Target, the bacterial ribonuclease VapC: MLVVDTNIVAYLLIEGDRTRDAQALYALDPEWRSEAFLLIEFSNILATYERSGDLARSQAEALLATAESRLRGLIALPHRVALEHARRFGVSAYDARFLAVAEKLRSPLVTEDARLRAAAPSLTRSLAEALMAP

Starting antibody Fv: VH: QITLKESGPTLVKPTQTLTLTCSFSGFSMSSIGAFIGWIRQPPGKALEWLALINDIDFKSHTTSLKTRLTISKDTSKNQVVLTMTNMDPVDTATYYCARVIYEKKEGLTVALIWGQGTTVTVSS VL: ELVLTQPPSVSAAPGQKVTISCSGSSSIFRRVGVSWYQQLPGTAPKLLIYDNNKRSSGIPDRFSGSKSGTSATLGITGLQTGDEADYYCGTFDYRAIAYVFGGGTELTVL

A model of the two together, with the target as the first chain:
């Protein structure tokens, strides 16, 4: 079981330079969990790509459906918990939701956000670290 | 019980396109983390991995054959299809499909459950 | 890239023990479970051992596996003439997202 943020899901599902590493992580462990905010943020990423012409409408709809079907067990944390973690780690309340899920599930958040890893090194790991770790 | 069976032509001519179908039961490609692979073995030679497809339609092909291989799935029919273009007599082999099985606890253990294989001869 | 190396052949008399080695060329090898396959003449490969040392269903306990560091080993005791086959090690290269086989080992029972 792995805890991931929105960008890791985007790397998995939207073909790009980091897709191979995200697919390798999925092959190692396909049980990905996160905070319910992930799909709100992911839908905005898809909307942005659609507006820029980088995705067709049908492609964006299919990717959202795939994300919804593969991200079973999303956790909707109370807003108070997000605020408390944001205060504790000095990060946005949006990012704090991912840290709080990682803490609750006792599994470090896989994230490529270096600022988030610097703020919470014991609760986070990079994609490269997750691929190397036992 | 997981079972896989390969079907397709047993004889093709040089330059023709080979299409092989893997029909399977006992699992679904809609399962999270599911994938099927293709392997071949020329007569008297070692096993050669060819390609895979997973549950979210990610595809991987052996580098030496990537321009000739296409892999697709039909989840509703429990089928995976391999297409190889521009067949040559050196492509004569037994072709296998395999279900890739791994232990969820560690996510690191991968084993293959094999189909029976189908022999494809490429000759005039 | 991960490469698995096996000896091309091994032999032993009936009733004896034999081991077949499988060496991994990459740090990936340490993180992955090794499987062993028996291929009798004219048949599809059959899973013997998975996750380094776990026997597949119906495989007798005279087949065993182990893995340490950069090497995995298939052990066969009480050799029988019916054990003459090709044996392949295999594992998953998760960085390449592809399965990898060793070159195979031909077991002869003399």
């Amino acid at each position: 079981m792995l805890v991931v943020d929105t960008n890791i899901v985007a790397y998995l599902l939207i073909e790009g330079d980091r897709t191979r590493d995200a697919q390798a992580l999925y092959a190692l462990d396909p049980e990905w969990r996160s905070e319910a905010f992930l799909l709100i943020e992911f839908s905005n990423i898809l909307a942005t790509y659609e507006r820029s012409g980088d995705l067709a409408r049908s492609q964006a709809e299919a990717l959202l459906a795939t994300a919804e079907s593969r991200l079973r067990g999303l956790i909707a944390l109370p807003h108070r918990v997000a605020l408390e973690h944001a205060r504790r780690f000095g990060v946005s309340a949006y990012d704090a939701r991912f840290l709080a899920v990682a803490e609750k599930l006792r599994s470090p958040l896989v994230t490529e956000d270096a600022r988030l890893r610097a703020a919470a090194p014991s609760l986070t790991r990079s994609l490269a670290e997750a691929l190397m770790a036992p | 019980q997981i079972t896989l069976k390969e079907s397709g032509p047993t004889l093709v001519k040089p330059t023709q396109t080979l299409t092989l179908t893997c029909s399977f039961s006992g699992f679904s490609m809609s399962s999270i983390g599911a994938f099927i692979g293709w392997i071949r073995q020329p007569p008297g030679k070692a096993l050669e991995w060819l390609a895979l497809i997973n549950d979210i339609d990610f595809k991987s092909h052996t580098t030496s054959l990537k321009t000739r291989l296409t892999i697709s799935k039909d989840t509703s029919k429990n089928q995976v299809v391999l297409t190889m273009t521009n067949m040559d007599p050196v492509d004569t082999a037994t072709y296998y499909c395999a279900r890739v099985i791994y232990e969820k606890k560690e996510g690191l253990t991968v084993a293959l459950i094999w189909g029976q294989g189908t022999t494809v001869t490429v000759s005039s | 890239e991960l490469v698995l190396t096996q000896p091309p052949s091994v032999s032993a008399a009936p009733g004896q023990k034999v081991t077949i080695s499988c060496s991994g060329s990459s740090s990936i090898f340490r993180r992955v479970g090794v499987s062993w396959y028996q291929q009798l003449p004219g048949t599809a490969p059959k899973l013997l051992i998975y996750d380094n040392n776990k026997r597949s269903s119906g495989i007798p306990d005279r087949f065993s596996g182990s893995k340490s560091g950069t090497s995995a080993t298939l052990g066969i005791t009480g050799l029988q003439t019916g054990d003459e086959a090709d044996y392949y090690c295999g594992t998953f290269d998760y960085r390449a997202i592809a399965y990898v086989f060793g070159g195979g080992t031909e077991l002869t029972v003399l």

The Fv sits across a helical stretch of VapC from R20 to L28 and the loop at P30. Its heavy chain also reaches L12, T66 and R70, while its light chain meets the C-terminal tail around L131. Binder residues carry a VH or VL label, unlabelled residues are the target's, and numbering is sequential along each chain. All structures and binding effects here are model predictions, so experiments could disagree.

VH D55M with VH G107M is predicted to be highly detrimental to binding relative to the start, our first incumbent. In CDR-H2, VH D55 hydrogen-bonds to Y26 and forms a salt bridge with R70. Methionine does neither and only grazes R72, while VH 107 has no lasting contact before or after. The lost polar pairing is the likelier cause, though the two mutations aren't separated.

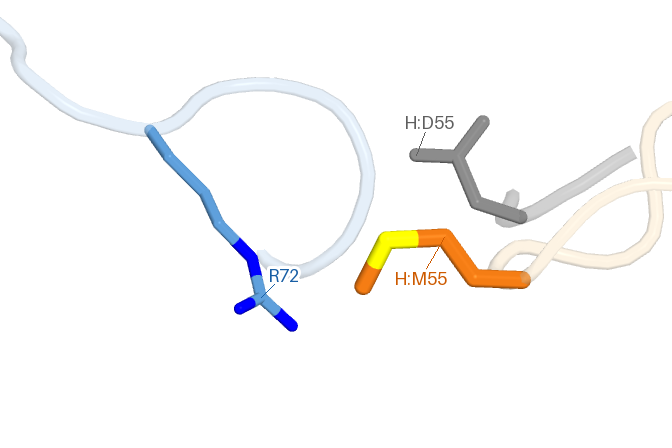
VH D55M near target R72, with the old binder overlaid on the new pose (old side chain gray, new orange, target blue). Each close-up shows one of several predicted models, with close polar atoms joined by dashes; the discussion ignores those that don't recur across predictions.

With VH G33F and VH I56D, the binder is expected to grip more loosely than the incumbent. The phenylalanine meets P30 and E31, but the glycine's backbone hydrogen bond to Y26 is gone. The aspartate gains bonds to S69 and R70 while giving up isoleucine's packing against L12, Y26 and T66. VH D55 loses Y26 too, so the new salt bridge apparently can't repay the disruption.

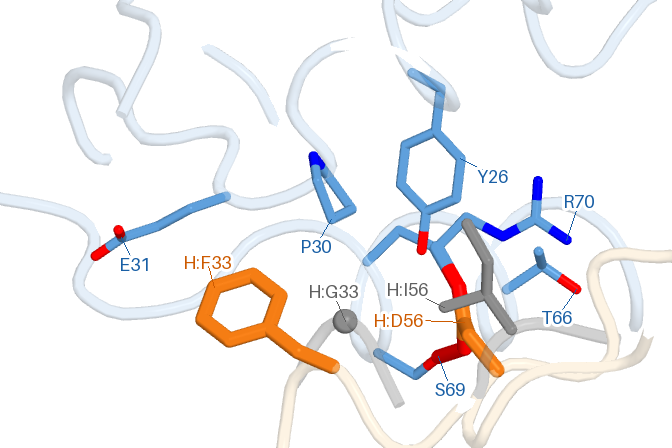
VH I56D and VH G33F with target Y26, P30, E31, S69 and R70, the old binder overlaid on the new pose.

VH G33Y plus VL I97Y is predicted to reduce affinity sharply. Again an aromatic at VH 33 trades the backbone bond to Y26 for contact with P30. In CDR-L3, the other tyrosine touches Q23 and A27 where isoleucine touched Q23 and A24, and the VL A96 backbone lets go of R20. Either ring may be too bulky for its spot.

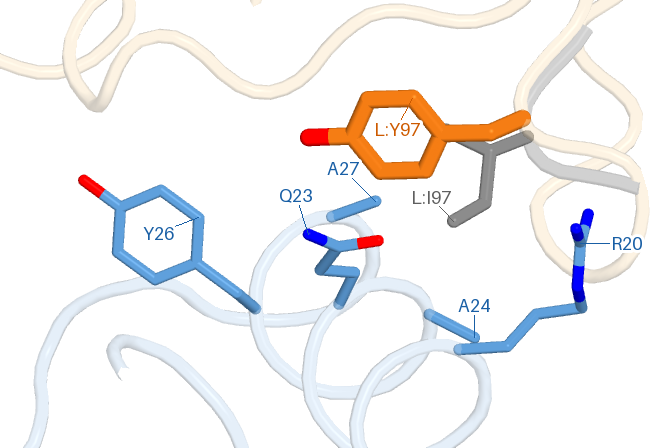
VL I97Y with target R20, Q23, A24, Y26 and A27.

In silico, the VH I56L mutant's affinity improves over the incumbent. Leucine keeps L12, Y26 and R70 and exchanges T66 for L13. Moving the side chain's branch point one carbon outward seems to fit this hydrophobic patch better without adding volume. This mutant becomes the incumbent.

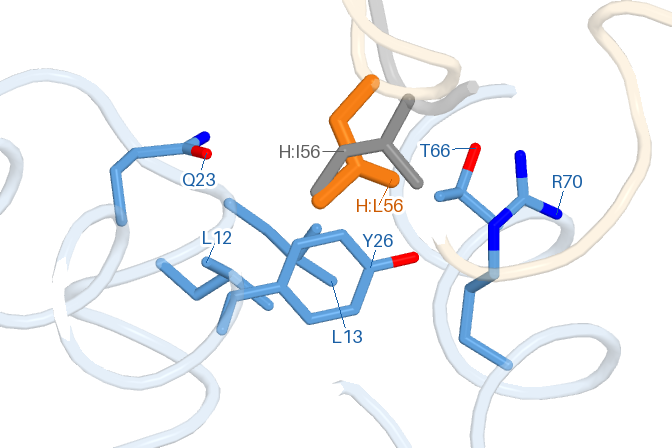
VH I56L among target L12, L13, Y26, T66 and R70.

Adding VH I32P and VL F92L is favorable for modelled binding, and both carry forward. In CDR-H1, proline keeps only R70 of isoleucine's Y26, P30 and R70 contacts, but the VH S30 backbone now bonds to R70 and VH F35 settles against Y26. VL 92 touches A27 with either side chain. Proline may shape the loop helpfully, or the smaller leucine may let the surfaces close up; the credit can't be divided.

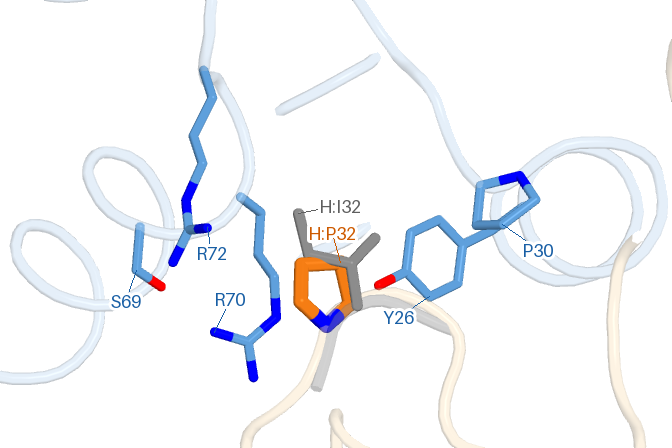
VH I32P with target Y26, P30, S69, R70 and R72.

The mutant carrying VH N54R and VL R95H has its computed binding judged far worse than the incumbent's. Both original residues make only glancing contact here, VH N54 with Y26 and VL R95 with R20, A24, L131 and M132. The mutant can't be placed reliably on the target, so there are no new contacts to explain the drop. Crowding by the long arginine is only a guess.

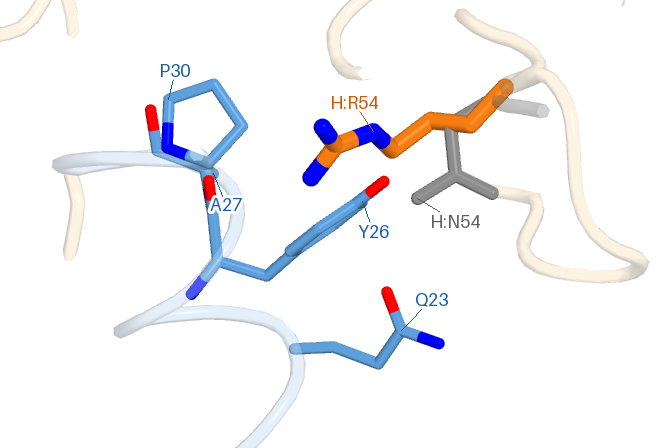
VH N54R overlaid on the earlier design's pose, with target Q23, Y26, A27 and P30.

For predicted binding, VH S30N is neutral. Serine and asparagine both hydrogen-bond to R70 through the backbone, which plausibly explains why one small polar side chain serves as well as the other. The incumbent keeps its serine.

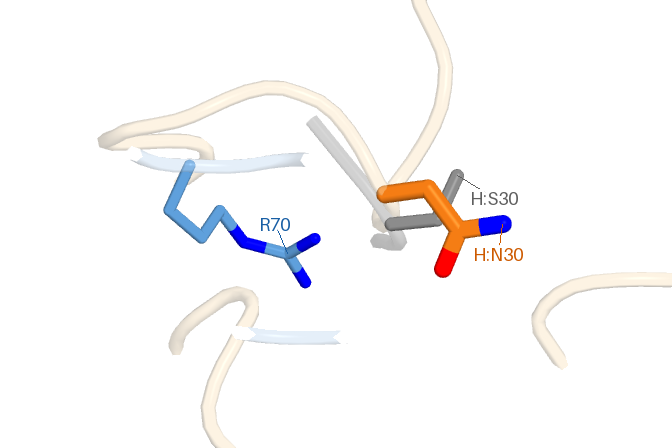
VH S30N beside target R70.

Once VH P32D, VH L56M, VH Y102E and VL R30I are made, the binder is expected to hold on far more loosely. In the incumbent, VH P32 rests on R70, VH L56 fills the L12/L13 patch, and VH Y102 lies against A27 and P30 while bonding to the A27 backbone. VL R30 has no stable contact. Replacing three packing residues, two of them with acids, could easily be costly, but the mutant's pose is too uncertain to show what fails.

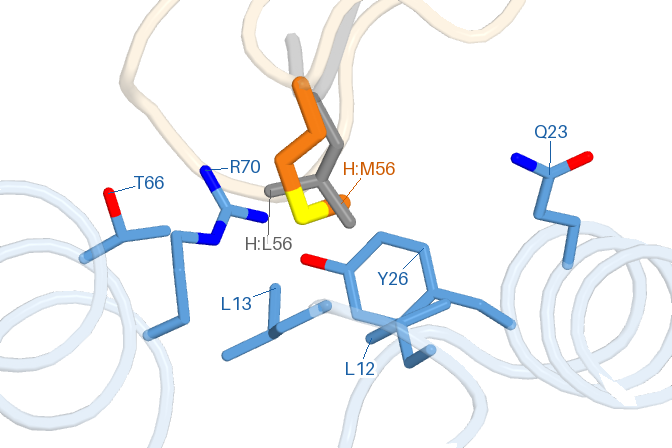
VH L56M with target L12, L13, Y26, T66 and R70.

The combination of VH S30N, VH I101K, VH A111K and VL I97V is predicted to enhance affinity, and all four enter the incumbent. Valine stays on A24 and A27 and releases Q23. Neither CDR-H3 position contacts the target steadily, before or after. Meanwhile the tail gains attachments: VL R31 bonds to the M132 backbone and touches P134, and VL R95 bonds to the L131 backbone. Since VH S30N was neutral alone, the gain probably involves the other mutations, perhaps through loop positioning.

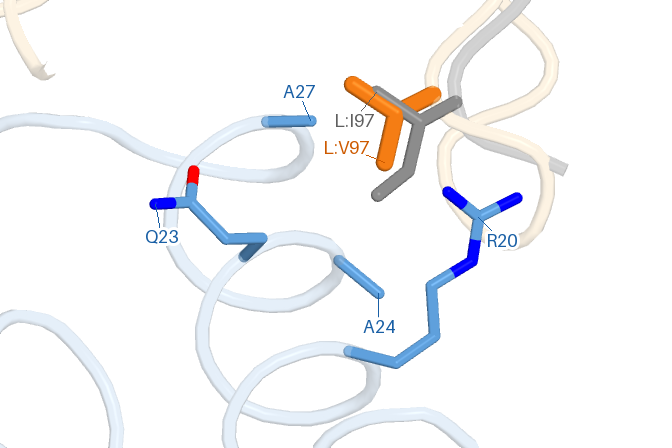
VL I97V with target R20, Q23, A24 and A27.

With VH P32I, VH L56I, VH K111A and VL V97L, computed affinity declines steeply. VH 56 returns from L13 to T66, reversing a change that helped on its own. VH 32 regains P30, VH 111 stays out of contact, and VL 97 leaves A24 and A27 for Q23. VH F35 and VH Y102 also lose their packing against A27, which suggests a poorer fit along the helix, though no single mutation can take the blame.

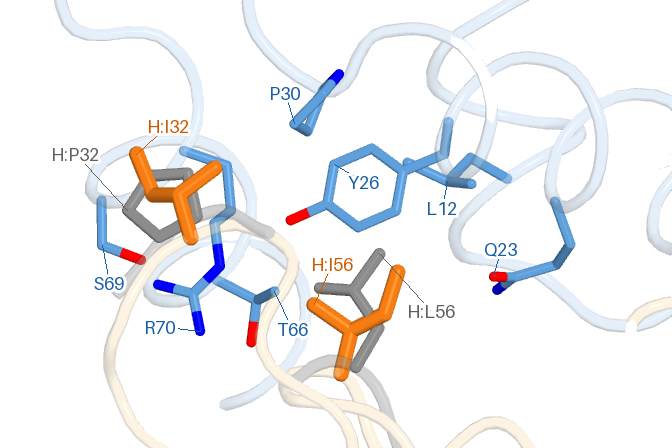
VH L56I and VH P32I with target L12, Y26, P30, T66 and R70.

VH P32N is neutral for binding in the model. Asparagine still leans on R70 and adds hydrogen bonds to the backbones of P30 and R70. Those bonds may merely repay the cost of stripping water from the amide. Proline stays in the incumbent, but its ring doesn't appear essential.

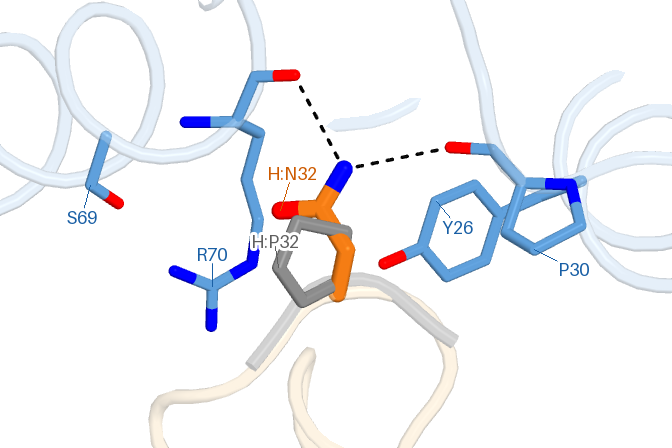
VH P32N with target Y26, P30, S69 and R70.

Set against the incumbent, the mutant with VH D55N and VL R31G is judged worse in predicted binding. The asparagine drops aspartate's contacts with Y26 and R70. Glycine just brushes P134, whereas arginine lay along L28, A133 and P134 and bonded to the A130 and M132 backbones. The pose shifts, and CDR-H1 loses contacts with Y26 and R70. Both sides of the interface suffer, so either mutation could be responsible.

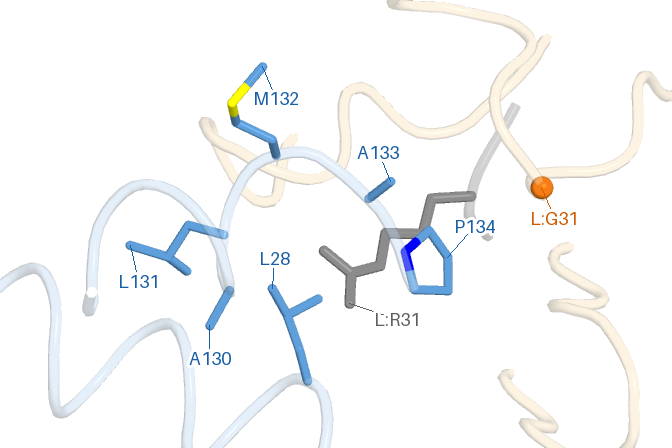
VL R31G with target L28 and A130 through P134.

Pairing VH D55N with VL I28M is predicted to be strongly detrimental. VL 28 loses only a marginal contact with A133, while VH 55 again disengages, the pose shifts and the same CDR-H1 contacts vanish. Asparagine is nearly aspartate's shape, so the repeat suggests that the negative charge facing R70 helps fix the pose. VH D55N is never tested alone, however, and the contacts don't explain why this pair fares worse than the previous one.

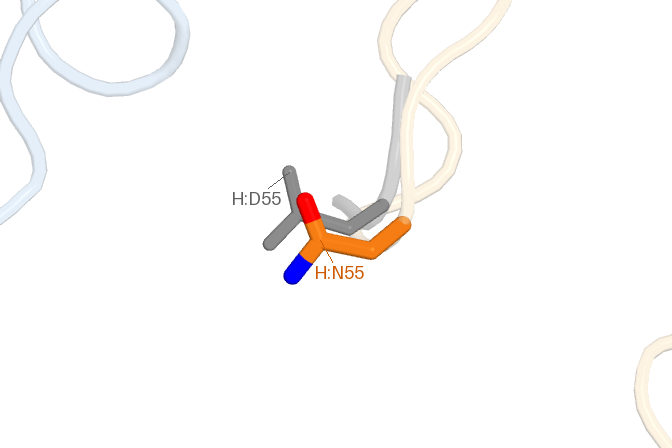
VH D55N, with the old binder overlaid on the new pose and no target residue near enough to draw.

After VH L56F and VL Y94I, the modelled grip is much looser than the incumbent's. Phenylalanine keeps all of leucine's partners and adds T66, although VH P32 comes off R70. The clearer loss is at VL Y94, which covered A27, L28 and L131 and hydrogen-bonded to the L131 backbone. Isoleucine only skims A24 and L131. That points to the missing tyrosine without clearing the phenylalanine.

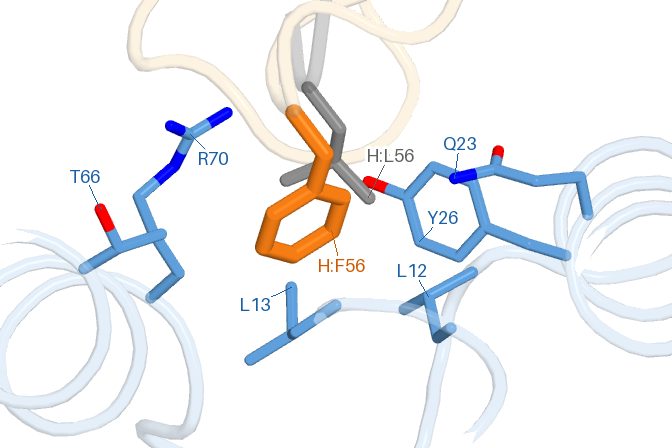
VH L56F among target L12, L13, Y26, T66 and R70.

VH F58L with VL L92Y is very unfavorable for predicted binding. The direct contacts say little, since VH 58 still touches Q23 and VL 92 still touches A27. Elsewhere, VH N54 loses its hydrogen bond to Q23 and VL R95 loses its hold on L131. Shrinking one side chain while enlarging the other may change how the helix sits between the chains.

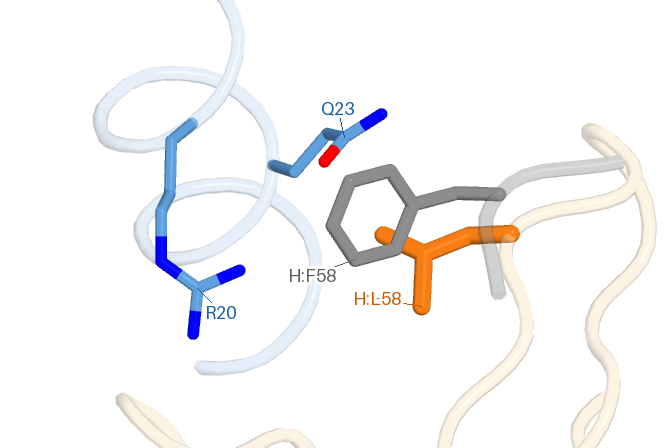
VH F58L with target R20 and Q23.

In silico, affinity falls far below the incumbent's with VL Y94M and VL R95M. VL M94 retains only L28, and VL M95 makes passing contact with R20. Both positions lose their packing against L131 and their hydrogen bonds to its backbone. Methionine's side chain has no hydrogen-bond donor, which probably makes it a poor partner for the exposed backbone at this helix end.

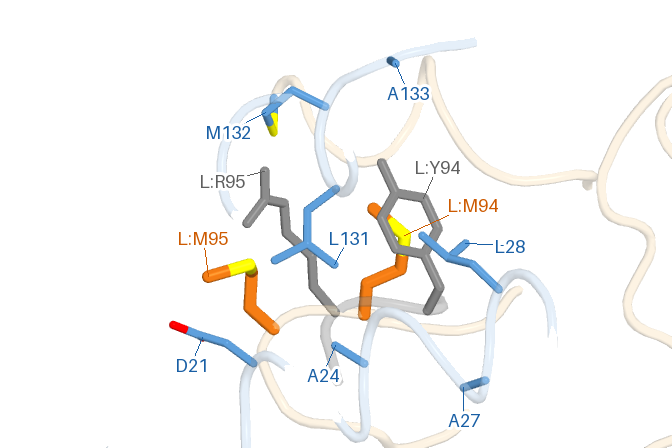
VL Y94M and VL R95M with target A24, A27, L28, L131 and M132.

The best design overall carries VH S30N, VH I32P, VH I56L, VH I101K, VH A111K, VL F92L and VL I97V. It has a confidently modelled interface and is predicted to bind far better than the start.

Its sequence: VH: QITLKESGPTLVKPTQTLTLTCSFSGFSMNSPGAFIGWIRQPPGKALEWLALINDLDFKSHTTSLKTRLTISKDTSKNQVVLTMTNMDPVDTATYYCARVKYEKKEGLTVKLIWGQGTTVTVSS VL: ELVLTQPPSVSAAPGQKVTISCSGSSSIFRRVGVSWYQQLPGTAPKLLIYDNNKRSSGIPDRFSGSKSGTSATLGITGLQTGDEADYYCGTLDYRAVAYVFGGGTELTVL

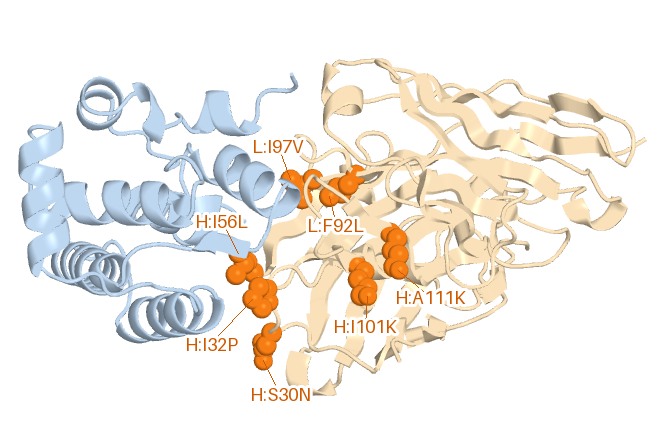
The final complex, with VapC pale blue, the Fv pale orange and side chains that differ from the start as orange spheres.

For this target, the predictions favor a binder that covers the Y26/A27 helix and holds on at both sides. On the VH side, that means aspartate at VH 55 for Y26 and R70, leucine at VH 56 for L12 and L13, and glycine at VH 33 for its backbone bond to Y26. The leucine is the only improvement shown by a single mutation. VH 30 accepts serine or asparagine, and VH 32 proline or asparagine.

Along the helix, the favored pattern is aromatics at VH 35, VH 58 and VH 102, with compact aliphatics at VL 92 and VL 97 facing the target's alanines. At the tail, it is side chains that can both pack and donate hydrogen bonds to backbone: VL R31, VL Y94 and VL R95. The lysines at VH 101 and VH 111 belong to the best design, but their role is unresolved.

The predictions argue against removing the VH 55 charge, putting an acid at VH 56, placing large rings at VH 33, VL 92 or VL 97, and stripping donors from the residues that hold the tail. These warnings all come from combined mutations, so each is an inference about its position.